Designing a minibinder against a TetR family regulator

A methionine, flanked by other nonpolar residues and ringed by charged ones, lay at the center of a helical site on the target, a TetR family transcriptional regulator from Lactobacillaceae. All structures and binding effects described here were computed, not observed.

Target sequence: MKRAEQLEKTRTSISNTARKLFLQNGYQGTSTRDIAKQIGITQPALYHHFSDKEVIFLEVISQVGGEVRSGINKVLRKDDLDPIDRLTQITQVLTHLHPNNIFTLIHGSFKDLKPGSQRKLGMIFRMDYLAPIAEYFKLPEVQLRPEILPDEAAEFFISSLSPIFTNFHRIGGDSLTDEEQTKLLLRLILFGIAKENK

Starting binder, 75 residues: MDELAREILRRNPDLDDRTRDLLRRAENGDEDALYDFAYAYFDYVQDTDFSEDEIEERMRLMYRLFYRLLRRIRQ

Structure prediction before any mutation:
């Protein structure tokens, strides 16, 4: 194997392992020592590829963000989905790619990052998460409330997904499946707390 | 050419040919090029010795252009 191919393989291994650890344990709960140990390399070998934890984190979130955008765009292109089913599939893209609360991961890391890294994280979040979700709220069949902009709705939606990641507040009681609970939450997000007429 | 794209190019005459090509392709409806332009432009802004105010203004213009072109692509 050429030296260049071995370096690329090592860099990819670091990135893949870091992705798993960051998405499971968060930014604060992951160290470069943990990443290096799991791959079986030294920390100096890791630092040869990435100057610090922030650089690794931003590369991981950029990769995951691109997958989120692609997945949501595929759901947006589907024909003949009612608004709840489409939003359910968008939610499934997010929960598949983020096993823990997205909002906590992105906003929880924010103050620990340098200003340039904060700016990049904000750009990834706006472009790969909020922009595709806002496109859902622009769909005519969604009929967004006139006082709410699609960008505002997207941010509210993603911040409101916390109950999916915990069992602490089970809306609808213990008789609902996880999918039924998700759809109930999405109805509350779209139509508020009042009973839907129709 | 979109007026915001002209303003970005006017304020940043040293943008490389690749970034300029990405913007041209984005204006022609290439959504992947729009995203690639935004990231290339971000790297340029971060790597250039701009003040915080200059960075903020450049990012604000980029976001306005991004959403405008994305809307046109999605029509």
């Amino acid at each position: 194997m050429k030296r260049a191919e071995q370096l690329e393989k090592t860099r990819t291994s670091i990135s893949n392992t870091a992705r798993k650890l960051f998405l499971q344990n968060g930014y604060q709960g992951t160290s470069t020592r943990d990443i290096a140990k799991q791959i079986g390399i030294t920390q100096p070998a890791l630092y040869h590829h990435f100057s610090d934890k922030e650089v690794i984190f931003l590369e991981v979130i950029s990769q995951v963000g691109g997958e989120v955008r692609s997945g949501i765009n595929k759901v947006l292109r589907k024909d003949d989905l009612d608004p709840i089913d489409r939003l359910t599939q968008i939610t499934q893209v997010l929960t598949h790619l983020h096993p823990n609360n997205i909002f906590t991961l992105i906003h929880g890391s924010f103050k620990d990052l340098k200003p340039g890294s904060q700016r990049k994280l904000g750009m990834i979040f706006r472009m790969d998460y909020l922009a595709p979700i806002a496109e859902y709220f622009k769909l005519p069949e969604v009929q967004l409330r006139p006082e709410i902009l699609p960008d505002e709705a997207a941010e509210f939606f993603i911040s409101s997904l916390s109950p999916i990641f915990t069992n602490f507040h089970r809306i609808g009681g213990d008789s609902l499946t996880d999918e039924e609970q998700t759809k109930l939450l999405l109805r509350l997000i779209l139509f508020g707390i009042a009973k839907e007429n129709k | 050419m979109d007026e915001l794209a002209r303003e970005i190019l006017r304020r940043n005459p040293d943008l490389d040919d690749r970034t300029r090509d990405l913007l041209r392709r984005a204006e022609n409806g290439d959504e992947d090029a729009l995203y690639d332009f935004a990231y290339a432009y971000f790297d340029y802004v971060q790597d250039t010795d701009f003040s915080e105010d200059e960075i903020e203004e450049r990012m604000r213009l980029m976001y306005r252009l991004f959403y405008r072109l994305l809307r046109r692509i999605r029509q």

The binder presented helices 3 and 4 to the site. Its Y35, A38, Y39, Y63 and F66 surrounded that methionine, target M127, while its D32 and E52 formed salt bridges with target R69 and R119, respectively. Each mutant was made from the incumbent, the best design up to that point. Residues below belong to the binder unless marked as the target's.

The predicted effect of A38->R + M59->K + L70->Y + R74->K on binding was strongly detrimental. The mutant could not be placed reliably on the target. A38 had rested against target M127, where a long, charged arginine probably fitted poorly, but no single change could be blamed.

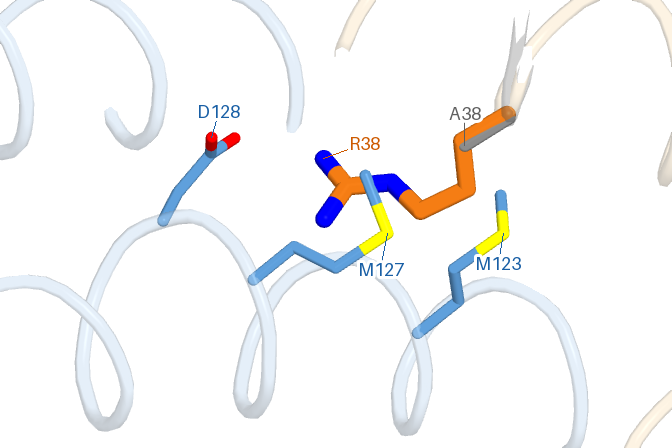
A38->R overlaid on the earlier pose near target M123, M127 and D128, with the old side chain gray, the new one orange and target residues blue. These views use one predicted model apiece and draw its polar contacts as dashes; some don't hold up in repeat predictions, and the text doesn't count them.

With A38->L + Q46->F + M62->F + Y63->F, predicted engagement fell far below the incumbent's, and the binding pose was uncertain. Phenylalanine could not supply Q46's hydrogen bond to target R119, and the larger side chains at 38 and 62 may have crowded target M127 and M123.

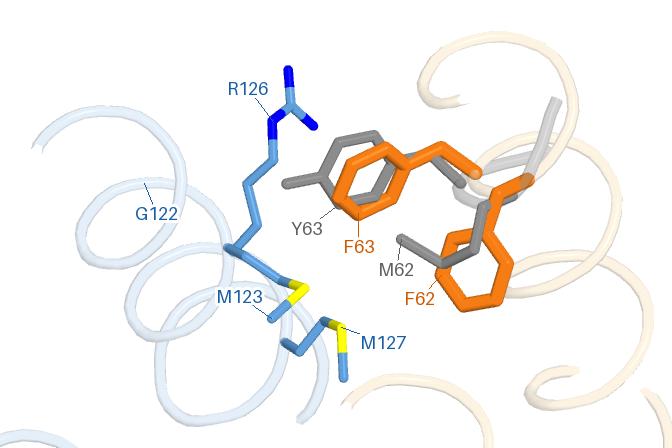
Y63->F + M62->F overlaid on the earlier pose near target G122, M123, R126 and M127.

For E31->M + E52->P + Y63->R + F66->Y, the prediction was much weaker binding. The binder adopted a different pose, in which R63 paired with target E135 but also approached the like charge of target K138. Y66 lay against target M123 and M127, and M31 found no lasting partner. Proline removed E52's salt bridge to target R119 and may have disturbed helix 4.

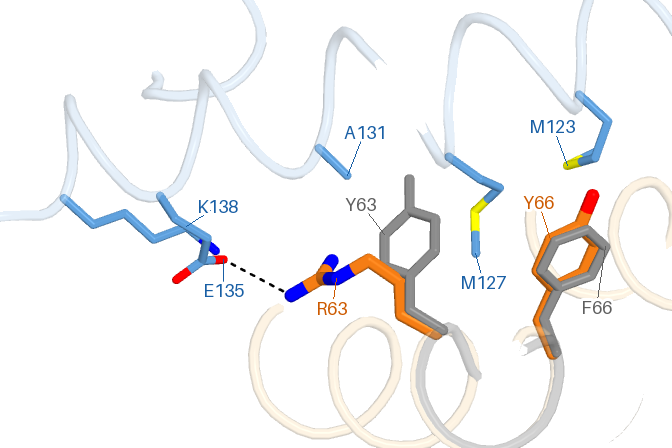
Y63->R + F66->Y near target M123, M127, E135 and K138, with the old binder overlaid on the new pose.

Against the target, the Y39->N + A40->S + F42->H + L70->Y form was predicted to perform on a par with the incumbent, and was not kept. The pose changed, and position 39 gave up its contacts with target I124, M127 and D128. New hydrogen bonds may have compensated: N39 to the backbone of target R119, H42 to target R126, and Y70 to target S62.

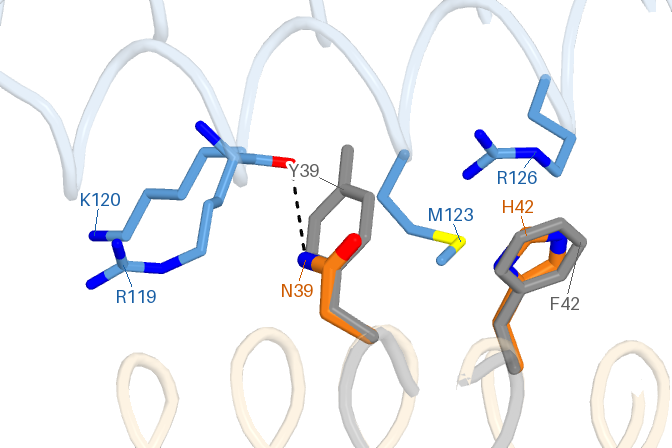
Y39->N + F42->H near target R119, K120, M123 and R126, with the old binder overlaid on the new pose.

The computed effect of L70->I was detrimental. Leucine had only grazed target A131 and E135, and isoleucine, which branches closer to the backbone, held no steady contact at all. Y63 also came away from target M127.

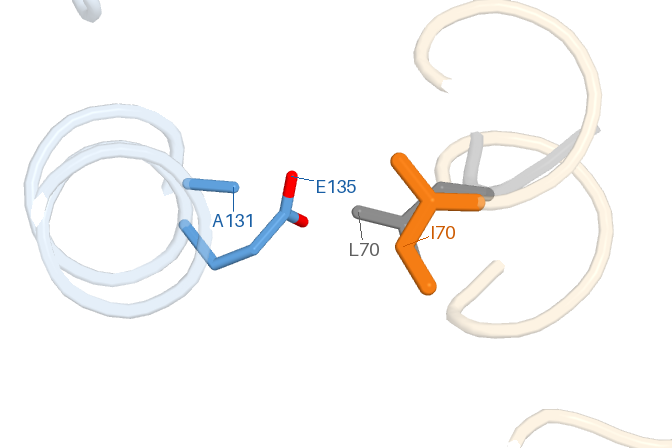
L70->I beside target A131 and E135.

With L70->Y alone, predicted engagement improved greatly, and this mutant became the incumbent. Tyrosine settled against target A131 and E135, suggesting that its long, flat side chain covered a surface leucine could hardly reach. Elsewhere, E31 gained a salt bridge to target R69. Y63 again lost contact with target M127, so that loss was unlikely to explain the isoleucine result by itself.

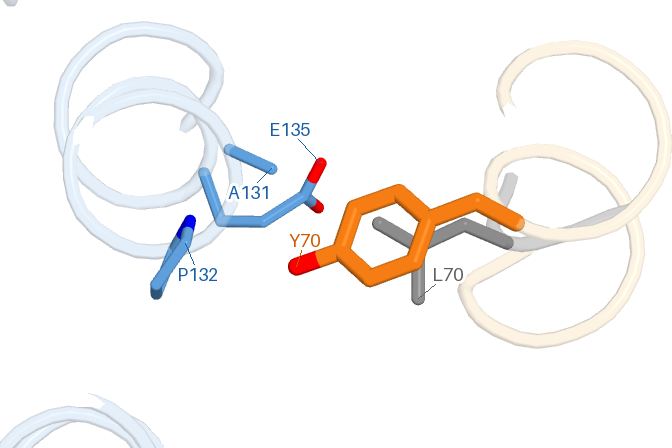
L70->Y beside target A131, P132 and E135.

For R74->V, the prediction was weaker binding. Valine still touched target E135 but could not replace arginine's hydrogen bond to target N73. The links from D32 to target R69 and from Y39 to target D128 also disappeared. New contacts, including a hydrogen bond from Y70 to target N73, apparently did not make up the difference.

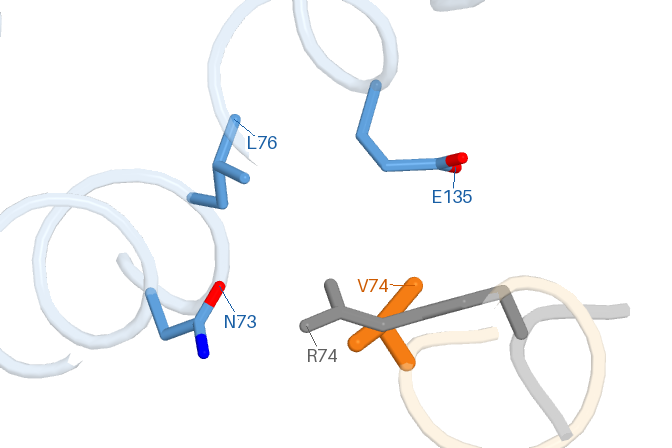
R74->V beside target N73, L76 and E135.

The D32->Y form was predicted to perform worse than the incumbent. Aspartate had paired with target R69, whereas the uncharged tyrosine found no stable partner, which suggested that charge mattered more than size here. As in the previous mutant, Y39 lost its hydrogen bond to target D128 while Y70 gained one to target N73.

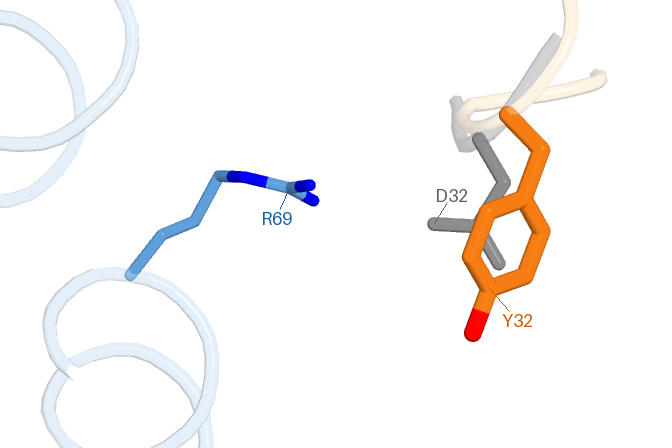
D32->Y beside target R69.

The modelled effect of M1->S + F42->H + Q46->E + F66->W was neutral, and the incumbent stayed. H42 preserved the ring contacts with target R119, K120 and M123 and added a hydrogen bond to the backbone of target G116. E46 turned a hydrogen bond with target R119 into a salt bridge, and W66 reached target A131 as well as M127. The contacts did not explain why these additions brought no gain.

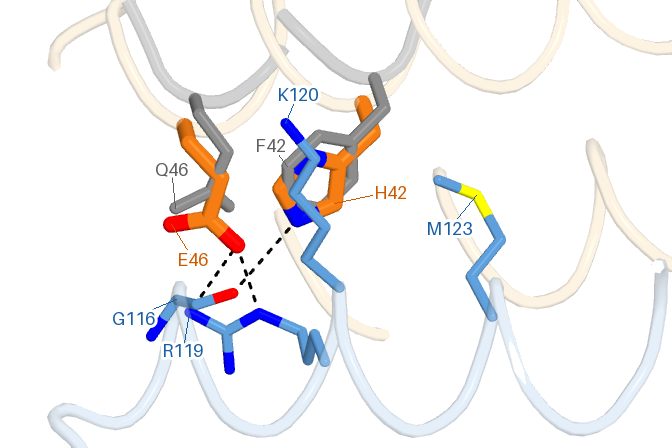
F42->H + Q46->E beside target G116, R119, K120 and M123.

With Y63->M, predicted engagement was comparable to the incumbent's, and the change was not adopted. Tyrosine had lain against target M123 and R126, hydrogen bonding to the former's backbone. Methionine lay against target R126 and M127 instead, apparently an even trade of a polar bond for flexible nonpolar packing.

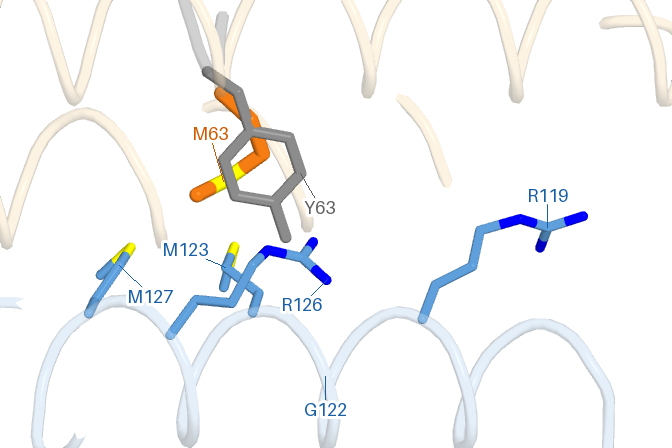
Y63->M beside target M123, R126 and M127.

For E56->L, the predicted call was reduced binding. In the incumbent, E56 formed a salt bridge with target R119, and leucine offered no lasting contact in its place. As at position 32, leaving a target arginine with less opposing charge was the likely cost.

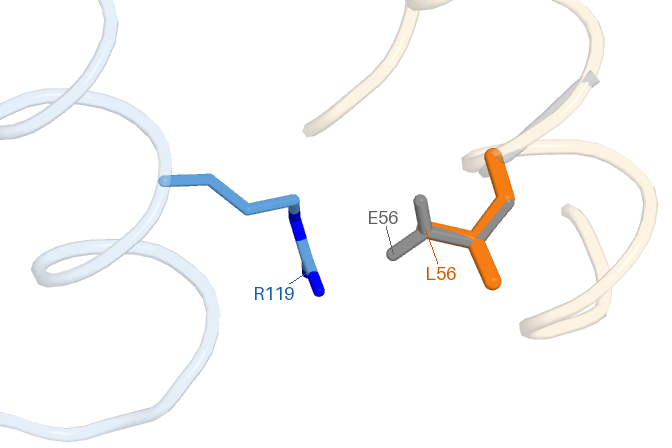
E56->L beside target R119.

The E56->D + Y67->Q + Y70->F + R74->E form was predicted to perform far worse than the incumbent. No dependable pose emerged, so any explanation was tentative. Glutamate at 74 may have repelled target E135, and the shorter aspartate at 56 may have fallen short of target R119. The effect of removing Y70's hydroxyl could not be separated out.

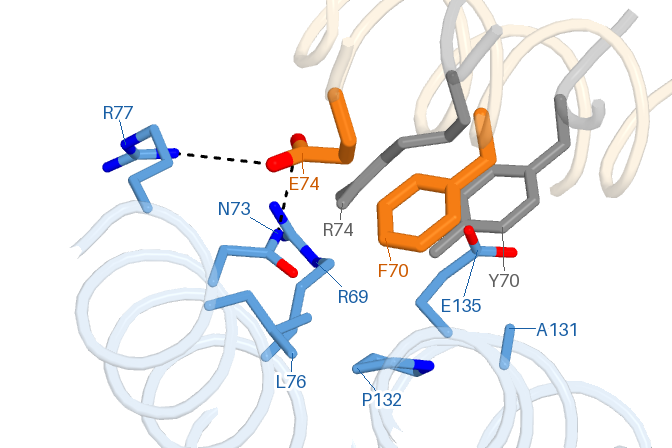
Y70->F + R74->E near target N73, A131, P132 and E135.

The predicted effect of E3->P + Y39->H + Q46->E + R71->N was favorable, and all four changes passed into the new incumbent. H39 kept tyrosine's contact with target M123, gave up target I124, M127 and D128, and hydrogen bonded to target K120. E46 formed a salt bridge with target R119. N71 hydrogen bonded to target K138, where arginine had made no steady contact, and P3 stayed off the interface. Together the changes seemed to suit the site's positive charges better, though none was tested alone.

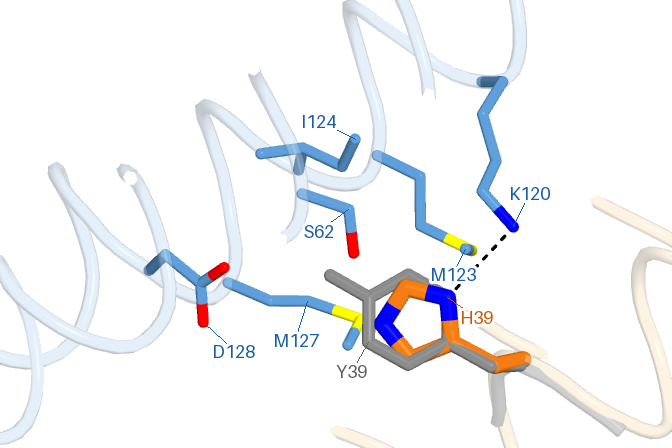
Y39->H beside target K120, M123, I124, M127 and D128.

With F66->L, predicted engagement dropped sharply. The phenylalanine ring had rested on target M127, which leucine only brushed. E31's salt bridge to target R69 was lost too, along with M62's packing and Y63's hydrogen bond at target M123. Aromatic rings pair well with methionine, and this one may have steadied the wider interface.

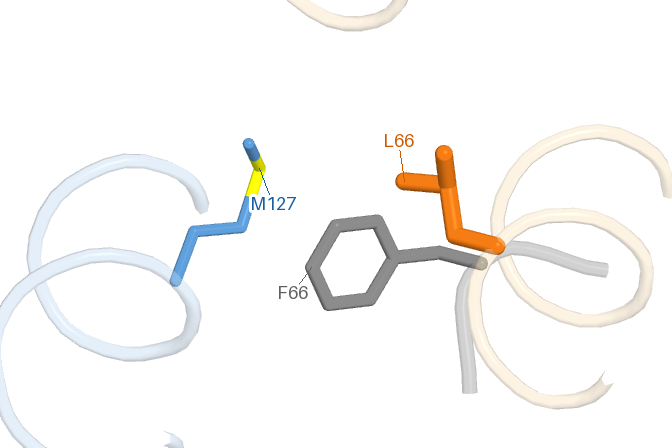
F66->L beside target M127.

For A38->M + I55->T + M62->F + Y70->L, the prediction was much weaker binding. Positions 38, 55 and 62 kept their target partners, but L70 merely skimmed target A131 and E31 lost its salt bridge to target R69. Undoing the tyrosine probably contributed, given its large effect alone, and a new salt bridge from R74 to target E135 did not rescue the mutant.

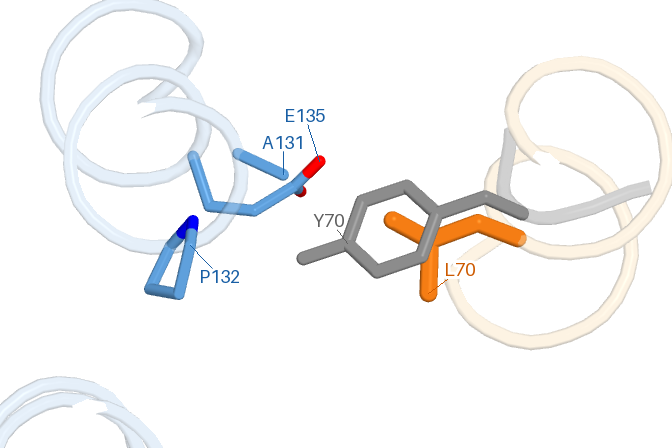
Y70->L beside target A131, P132 and E135.

The A38->Y form was predicted to perform far worse than the incumbent. Tyrosine touched target M127 as alanine had, and F66 even gained contact with target A131, so the contacts alone did not account for the drop. Crowding around the methionine was plausible, since every mutant that enlarged position 38 fared badly.

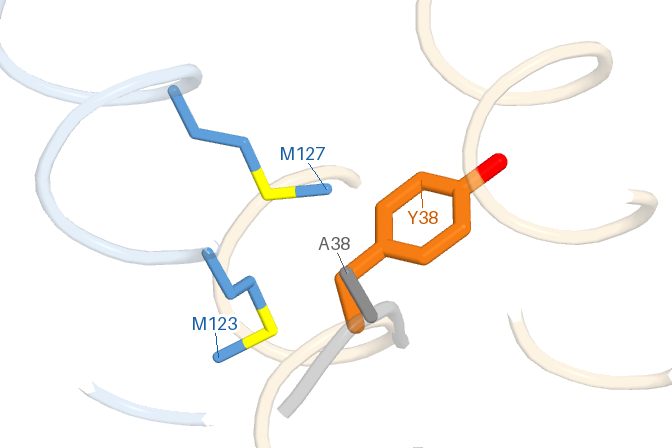
A38->Y beside target M123 and M127.

The computed effect of I55->V was neutral, and isoleucine was retained. Both side chains lay against target R119, so the extra carbon seemed to matter little.

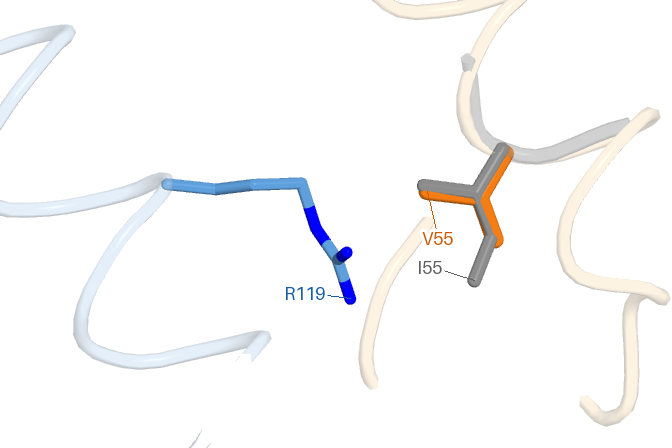
I55->V beside target R119.

The best design carried E3->P + Y39->H + Q46->E + L70->Y + R71->N. It was predicted to bind far better than the starting binder, with a confidently modelled interface.

Final sequence: MDPLAREILRRNPDLDDRTRDLLRRAENGDEDALYDFAHAYFDYVEDTDFSEDEIEERMRLMYRLFYRLYNRIRQ

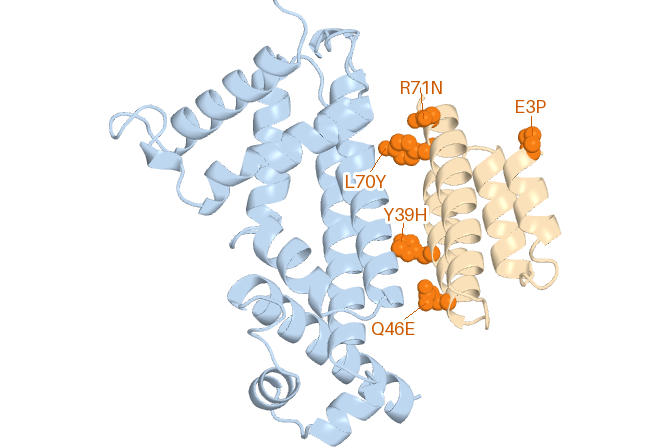
The final complex, with the target pale blue, the binder pale orange and side chains that differ from the start as orange spheres.

Overall, the predictions favored a largely aromatic surface around target M123 and M127, built from Y35, F42, M62, Y63 and especially F66, with a small alanine at 38. Tyrosine at 70, covering target A131 and E135, gave the clearest single gain. Around that core they favored acidic side chains facing the target's arginines, with E31 and D32 at target R69 and E46, E52 and E56 near target R119. Hydrogen bonds from H39, N71 and R74 reached target K120, K138 and N73, respectively. Valine at 55 and methionine at 63 were tolerated. The predictions argued against bulk at 38, leucine at 66, leucine or isoleucine at 70, and hydrophobic replacements for the charged residues at 32, 56 and 74.